# Nanobody edits at the interface with a Nocardia head-to-tail stopper

The target is the head-to-tail stopper from Nocardia, possibly a single domain of it: MGIFPTPYTVQTRRFRQGPEKDPRGSLVKKWDAPAVQPVIAIGPKERFTEPAVSGYDRVVIRREIFVPPEFIAGPWDKLIIPAHRNEPELEYEVQGYPEDYNDGPWAFQPGLVVRVTRAEG

The starting nanobody, numbered sequentially like the target, is: EVQLLESGGGLVQPGGSLRLSCAASGRTDSILLMAWFRQAPGKERELVSEINYDGSTNYADSVKGRFTISRDNSKNTLYLQMNSLKPEDTAVYYCNARVVYEGFVEQYWGQGTLVTVSS

Backbone model:
């Protein structure tokens, strides 16, 4: 196992749902206050386009964040990458493991790569 | 800086096997993840397989069970064992490395090696 320094930090906000319910009986969704966690490396922006209901394509930004084993994040968490290299501070949504790997052992690994997305437009 | 050199491509019949190699040199102790991508004529480049710094692996669905990625750290060499090859595996295969530099990721690419699966 390689050991990498963690020179940068990000903030994460844990997604929580329930057990509280709103007046319609749906479980309440909320995010915790930001917590600071160190990371190994912040990957570059990768741009994708997707159709939108408005009839115009929209851009989705994806990044890969390499993290130490103790890093805590799960699907739908928020991840805030601080301002760096002429880029402003931006908030992303943590994506779970890609595709439907729900029944495979690799589908639930915390992963040393955390993938995040943000819509721009 | 990291340099990547692929080899092992060629012409093979359906059902055959090939082993691709990618020799890495330079700052190899800073490599976080290595991967194989492929690009068939007229198509977008797609991920085939990757291996993370902890040895964990991922595969595209189209190659699971047929391809095996591995790394020999003593030789700084990435391998892709390709078995049960199909015509749709025909593509230029590229080695890729994600390398950390001062907390940020930089990517490096090899020049590619051609795999043709044809009778």
């Amino acid at each position: 196992m390689g050991i990498f320094p963690t020179p940068y930090t990000v903030q994460t906000r844990r997604f929580r749902q329930g057990p509280e319910k709103d007046p319609r009986g749906s479980l309440v969704k909320k995010w915790d206050a930001p917590a600071v966690q160190p990371v190994i490396a912040i990957g570059p922006k990768e741009r994708f386009t997707e159709p939108a209901v408005s009839g115009y394509d929209r851009v989705v930004i994806r990044r890969e964040i390499f993290v130490p084993p103790e890093f805590i994040a799960g699907p739908w968490d928020k991840l805030i990458i601080p301002a760096h290299r002429n880029e402003p501070e931006l908030e992303y949504e943590v994506q779970g493991y890609p595709e439907d790997y729900n029944d495979g052992p690799w589908a639930f690994q915390p992963g040393l790569v955390v993938r995040v997305t943000r819509a721009e437009g | 800086e990291v340099q990547l050199l692929e080899s092992g491509g060629g012409l093979v019949q359906p059902g055959g096997s090939l082993r691709l190699s990618c020799a890495a040199s330079g700052r190899t102790d800073s490599i976080l993840l290595m991967a194989w991508f492929r690009q068939a004529p007229g198509k977008e480049r797609e991920l085939v397989s990757e291996i993370n710094y902890d040895g964990s692996t991922n595969y595209a669905d189209s190659v699971k069970g047929r391809f095996t990625i591995s790394r020999d750290n003593s030789k700084n060499t990435l391998y892709l064992q390709m078995n049960s090859l199909k015509p749709e595996d025909t593509a230029v295969y590229y080695c890729n490395a994600r390398v950390v530099y001062e907390g940020f990721v930089e990517q490096y690419w090899g020049q590619g090696t051609l795999v043709t699966v044809s009778s």

All structures and changes in binding described here are computed predictions, and none is confirmed by measurement.

## CDR1 and CDR2 against the target's hydrophobic side chains

The first mutant changes L to V at position 32, N to F at 52 and R to K at 98, which together impair predicted binding. V32 still meets target F4 and F66, while position 52 moves from target L112 to V113. K98 keeps the salt bridge to target E64 but leaves F66. Binder V100 also loses target F4, and binder V105 loses its packing against target A41 and I42, so a looser CDR3 may be responsible. The starting sequence remains the working design.

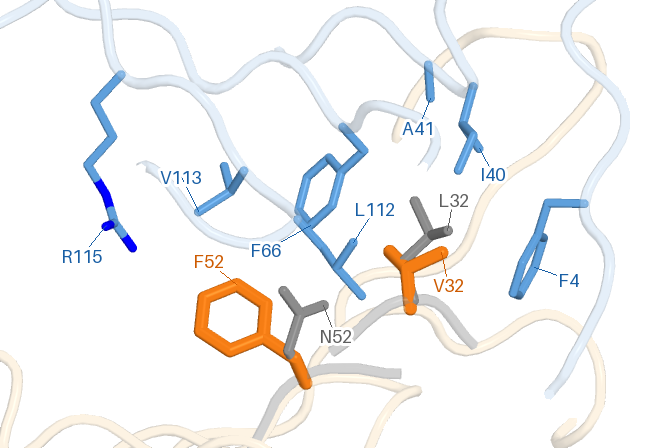
L to V at 32 and N to F at 52 near target F4, F66, L112 and V113, with old side chains gray, new ones orange and target residues blue. These views use one predicted model apiece and draw its polar contacts as dashes; the text goes by what most predictions agree on, which may be fewer bonds.

With L to F at position 32 alone, the interface is predicted to bind far worse. The leucine lies against target F4 and F66, whereas the mutant has no reliable bound arrangement. A rigid ring may be too bulky for this spot.

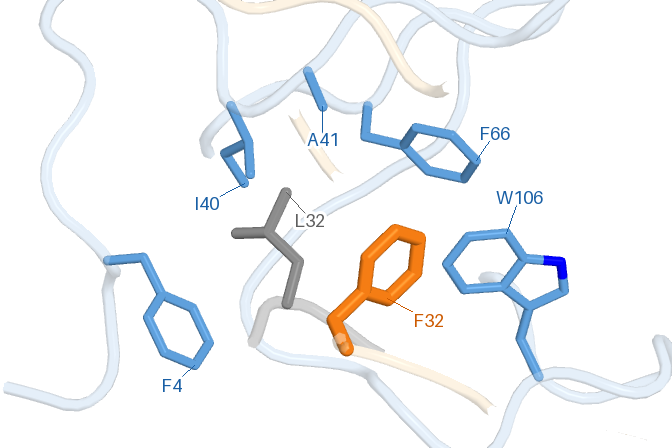
L to F at 32 beside target F4 and F66.

Edited from N to I at position 52, Y to V at 53 and G to M at 103, the binder is expected to hold the target much less strongly. Y53 touches target F4, I40 and L112 and hydrogen-bonds to the V67 backbone, but valine retains only F4. I52 trades target L112 for V113. M103 keeps its backbone hydrogen bond to target I42 and adds packing on I42 and Y8, while binder F104 loses Y8 and the nanobody shifts.

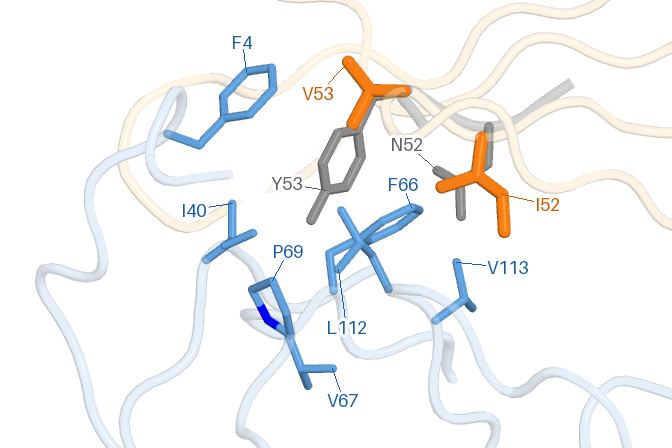
Y to V at 53 and N to I at 52 among target F4, I40, V67, L112 and V113.

For L to A at position 33, N to F at 52 and V to A at 100, predicted binding is stronger than for the working design. A33 gives up target F66, and A100 only grazes target I40 and A41. F52 leaves target L112 for F66 and V113, plausibly filling room freed at 33, although no edit is isolated. Binder Y53 loses target I40, and binder R98 loses target F66. This mutant becomes the working design.

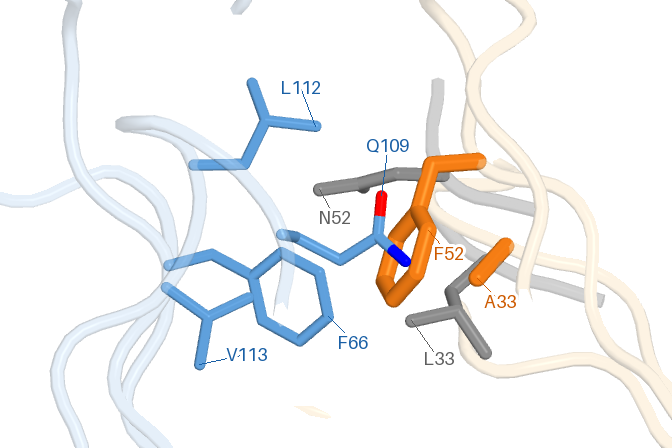
N to F at 52 and L to A at 33 near target F66, L112 and V113.

Introducing F to V at position 52, R to I at 98 and G to A at 103 greatly impairs predicted binding. V52 trades target F66 and V113 for F4 and F108, and uncharged I98 meets target W106 instead of pairing with E64. A103 keeps its backbone bond but contacts target Y8, which binder F104 again loses. The nanobody slides toward target A107 and F108, and these new contacts apparently do not compensate.

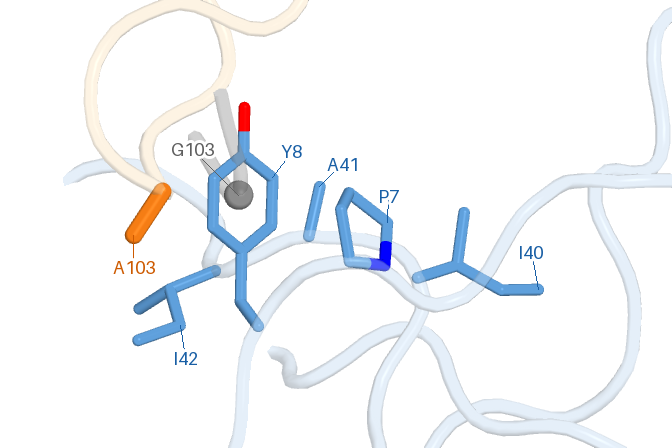
G to A at 103 beside target Y8 and I42.

The mutant with L to G at position 32 is predicted to bind far worse. No dependable placement emerges. Glycine leaves nothing to pack against target F4 and F66, so this site seems sensitive to too little bulk as well as too much.

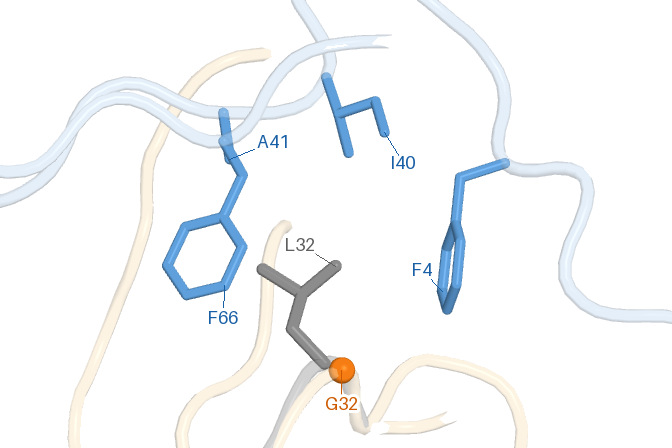
L to G at 32, laid onto the earlier design's pose, near target F4 and F66.

With L to P at position 32, S to Y at 56 and N to V at 58, the binder is expected to bind much less strongly. Its position on the target becomes uncertain. In the working design, S56 only brushes target L112 and N58 has no lasting contact, making proline at the sensitive position 32 a likely, though unisolated, cause.

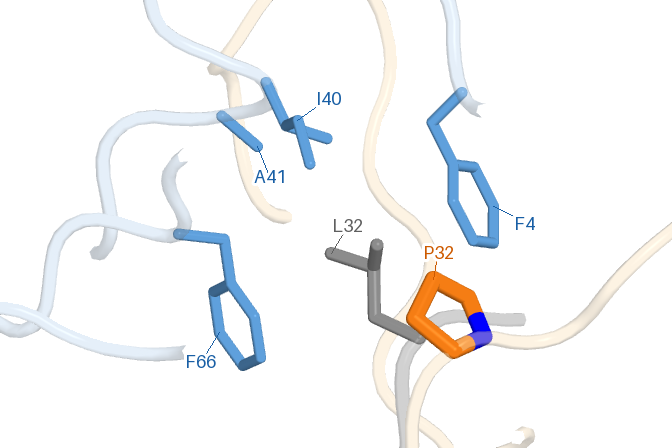
L to P at 32, laid onto the earlier design's pose, near target F4 and F66.

Computed binding for F to P at position 52 is far weaker than for the working design. The ring's contacts with target F66 and V113 give way to a faint touch on L112. Proline lacks the reach of phenylalanine and may also distort CDR2.

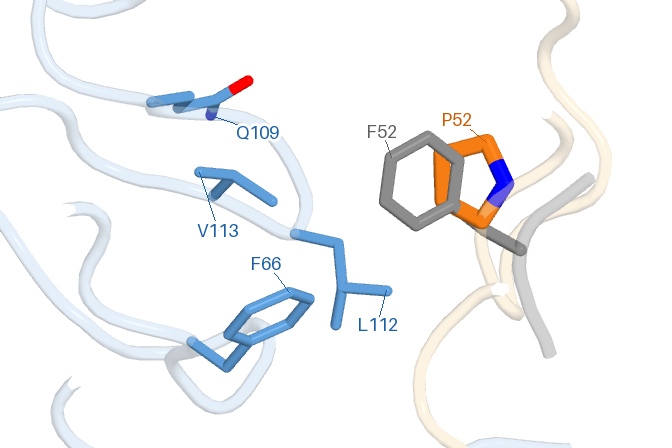
F to P at 52 near target F66, L112 and V113.

## CDR3 along the target's strands

Placing Y to M at position 59, G to V at 103 and F to V at 104 in the working design severely impairs predicted binding. The complex cannot be modelled with confidence. Y59 has no steady partner, but G103 pairs with the target I42 backbone and F104 rests among target Y8, I42, H84 and R85. Crowding at 103 and the missing ring at 104 could both contribute.

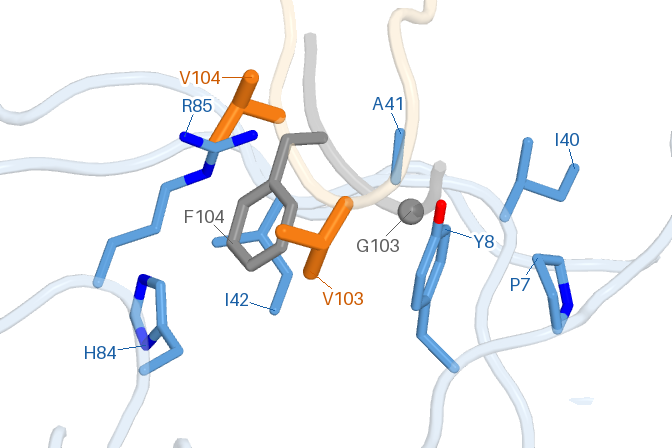
G to V at 103 and F to V at 104 near target Y8, I42, H84 and R85.

For N to Q at position 58, G to T at 103 and E to D at 106, the modelled interface binds far worse. Again no placement is reliable. Neither N58 nor E106 has a steady target contact beforehand, which points suspicion at a branched side chain where G103 approaches target I42.

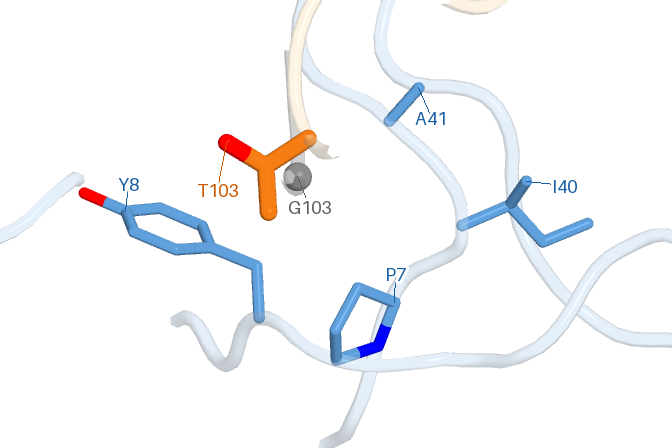
G to T at 103 near target P7, Y8, I40 and A41.

Edited only from R to K at position 98, the binder is predicted to bind more strongly. Both residues form a salt bridge with target E64, so the contacts do not explain the gain. K98 is carried into the working design.

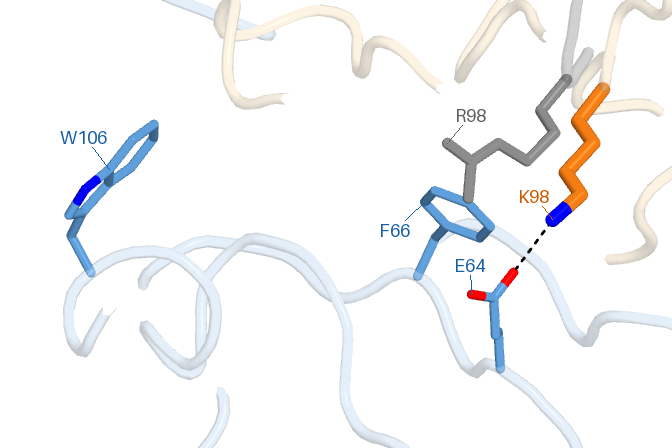
R to K at 98 near target E64 and F66.

With K to R at position 98, A to P at 100 and F to Y at 104, predicted binding is far weaker than for the working design. R98 keeps target E64 and adds F66, and P100 settles against target F4. Y104 gains a hydrogen bond to target H84 but loses Y8. Binder E50 also pairs with target R115. The extra contacts do not rescue this mutant, which undoes the favorable lysine and may strain CDR3.

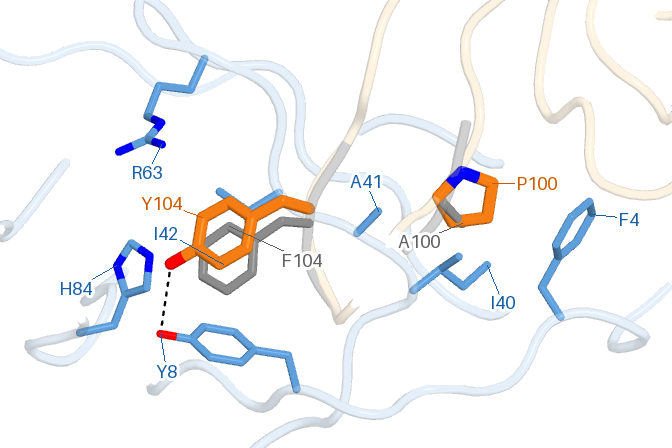
F to Y at 104 and A to P at 100 near target F4, Y8, I42 and H84.

Combining L to F at position 32, F to H at 104 and V to I at 105 sharply reduces predicted binding. No credible complex forms. The edits alter the packing of F104 on target Y8, I42 and H84 and of V105 along target A41 to P44 and F66. However, F32 is already damaging alone, so little can be concluded about the other two.

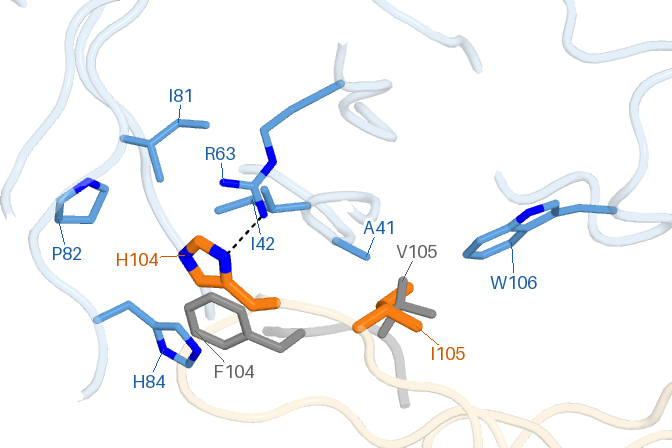
V to I at 105 and F to H at 104 near target A41, I42 and H84.

## The loops around target F4

For Y to L at position 53, the interface is predicted to bind about the same. Leucine keeps target F4 and exchanges L112 for M1, suggesting that a sizeable aliphatic side chain can stand in for the ring. The working design keeps Y53.

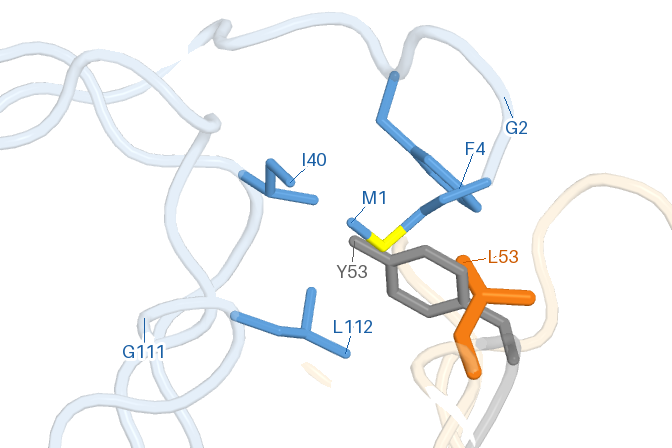
Y to L at 53 near target M1, F4 and L112.

Given S to G at position 56, A to I at 100 and F to Y at 104, the binder is expected to bind much less strongly. I100 presses on target F4 and A41, Y104 again lacks target Y8, and G56 drifts from target L112 toward A107 and F108. As the nanobody shifts, its F52 loses target V113 and its V105 loses target A41. Added bulk in CDR3 may displace the binder.

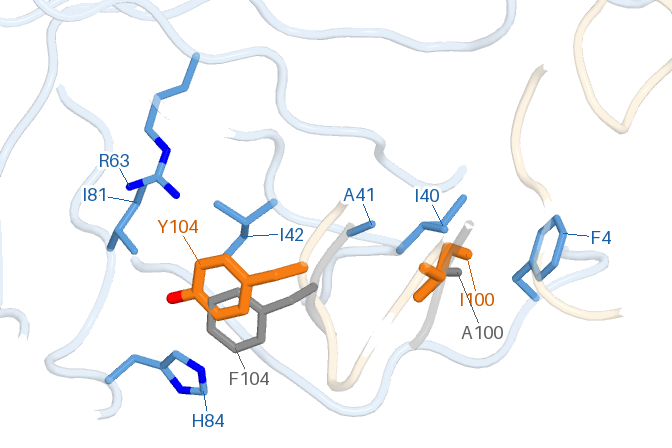
F to Y at 104 and A to I at 100 near target F4, A41, I42 and H84.

Computed binding with I to H at position 31, L to R at 32 and Y to W at 53 falls far below that of the working design. The mutant finds no convincing placement. All three original residues touch target F4, I31 only lightly. A long, charged arginine between target F4 and F66 is a plausible problem, though tryptophan could also crowd the site.

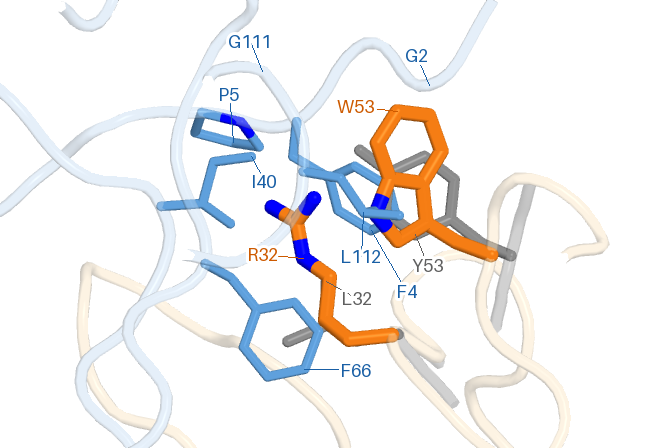
Y to W at 53 and L to R at 32, laid onto the earlier design's pose, near target F4, F66 and L112.

Introducing D to T at position 29, E to L at 50 and V to M at 105 greatly impairs predicted binding. The bound arrangement is unresolved. D29 only skims target F4, and L50 removes a negative charge near target E64, which might be expected to help. The longer methionine may fit poorly where V105 lies against target A41 to P44, but the edits cannot be separated.

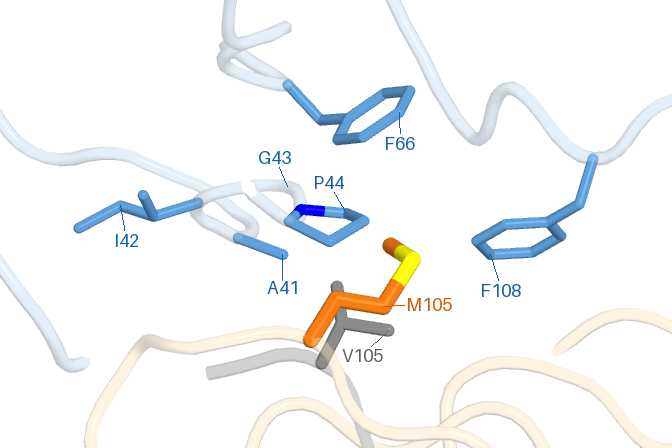
V to M at 105 near target A41, I42, G43, P44 and F66.

With S to A at position 30, the modelled interface binds essentially no differently. Both residues only graze target F4, so the hydroxyl seems dispensable. The working design is unchanged.

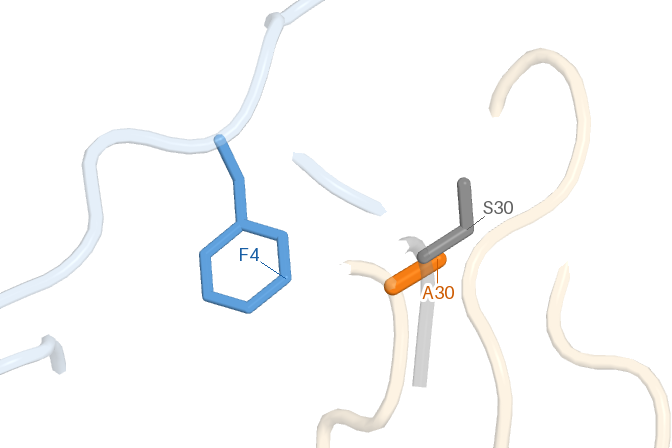
S to A at 30 beside target F4.

Edited from L to V at position 32, Y to E at 101 and E to R at 102, the binder is predicted to bind more strongly. V32 retains target F4 and F66, E101 has no steady contact, and R102 brushes target P7 as the glutamate did. The nanobody shifts, bringing its F52 against target E64 and its Y53 against target I40 and F66, while its V105 loses target A41. Closer CDR2 packing may explain the gain, but no single edit can be credited. All three enter the working design.

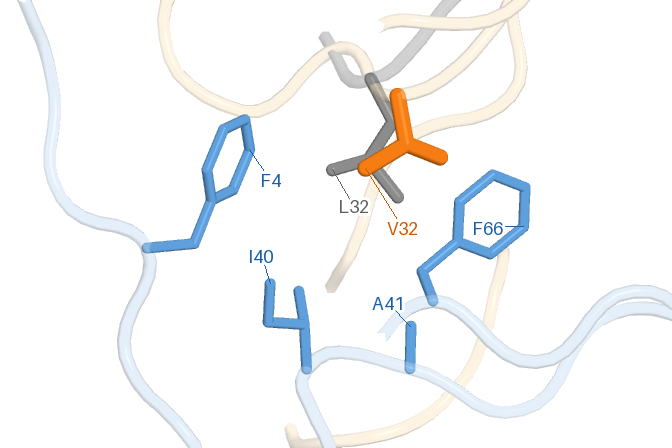
L to V at 32 near target F4 and F66.

## The interface as a whole

This last working design is the best overall, with a confidently modelled interface and far stronger predicted binding than the start: EVQLLESGGGLVQPGGSLRLSCAASGRTDSIVAMAWFRQAPGKERELVSEIFYDGSTNYADSVKGRFTISRDNSKNTLYLQMNSLKPEDTAVYYCNAKVAERGFVEQYWGQGTLVTVSS

It differs from the start by V32, A33, F52, K98, A100, E101 and R102. V32, F52 and K98 lower predicted binding together in the first mutant yet all appear here, so their effects seem to depend on context, possibly the smaller residues at 33 and 100.

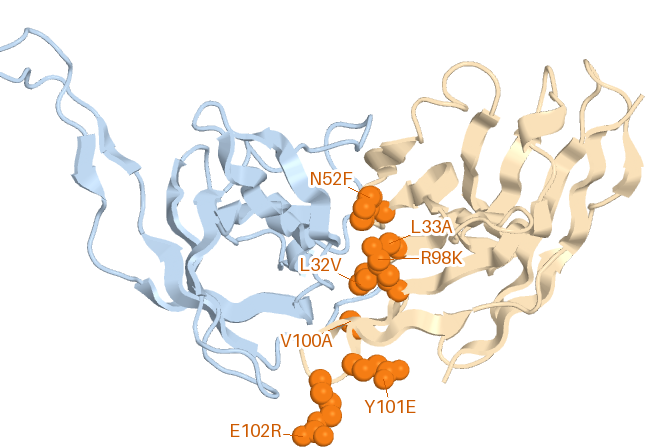
The whole final complex, with the target pale blue, the binder pale orange and side chains that differ from the start as orange spheres.

The predictions favor a binder that covers the hydrophobic surface of target F4, F66, L112 and V113. Position 32 calls for a medium aliphatic residue, valine or leucine, and position 52 for phenylalanine, here alongside alanines at 33 and 100. Position 53 accepts tyrosine or leucine, with the tyrosine finally hydrogen-bonding to the target V67 and L112 backbone. At the edge, binder D54 and S56 meet target Y101, and S56 hydrogen-bonds to target R115.

In CDR3, the predictions favor lysine at 98 opposite target E64, glycine at 103 and valine at 105 bonded to the target I42 backbone, and phenylalanine at 104 against target Y8, I42 and H84. Binder E106 adds a salt bridge to target R85. The predictions disfavor phenylalanine or glycine at 32 and proline at 52. Every mutant altering positions 103 to 105 is also predicted to bind far worse, so that segment is best preserved, although none of those edits is tested alone.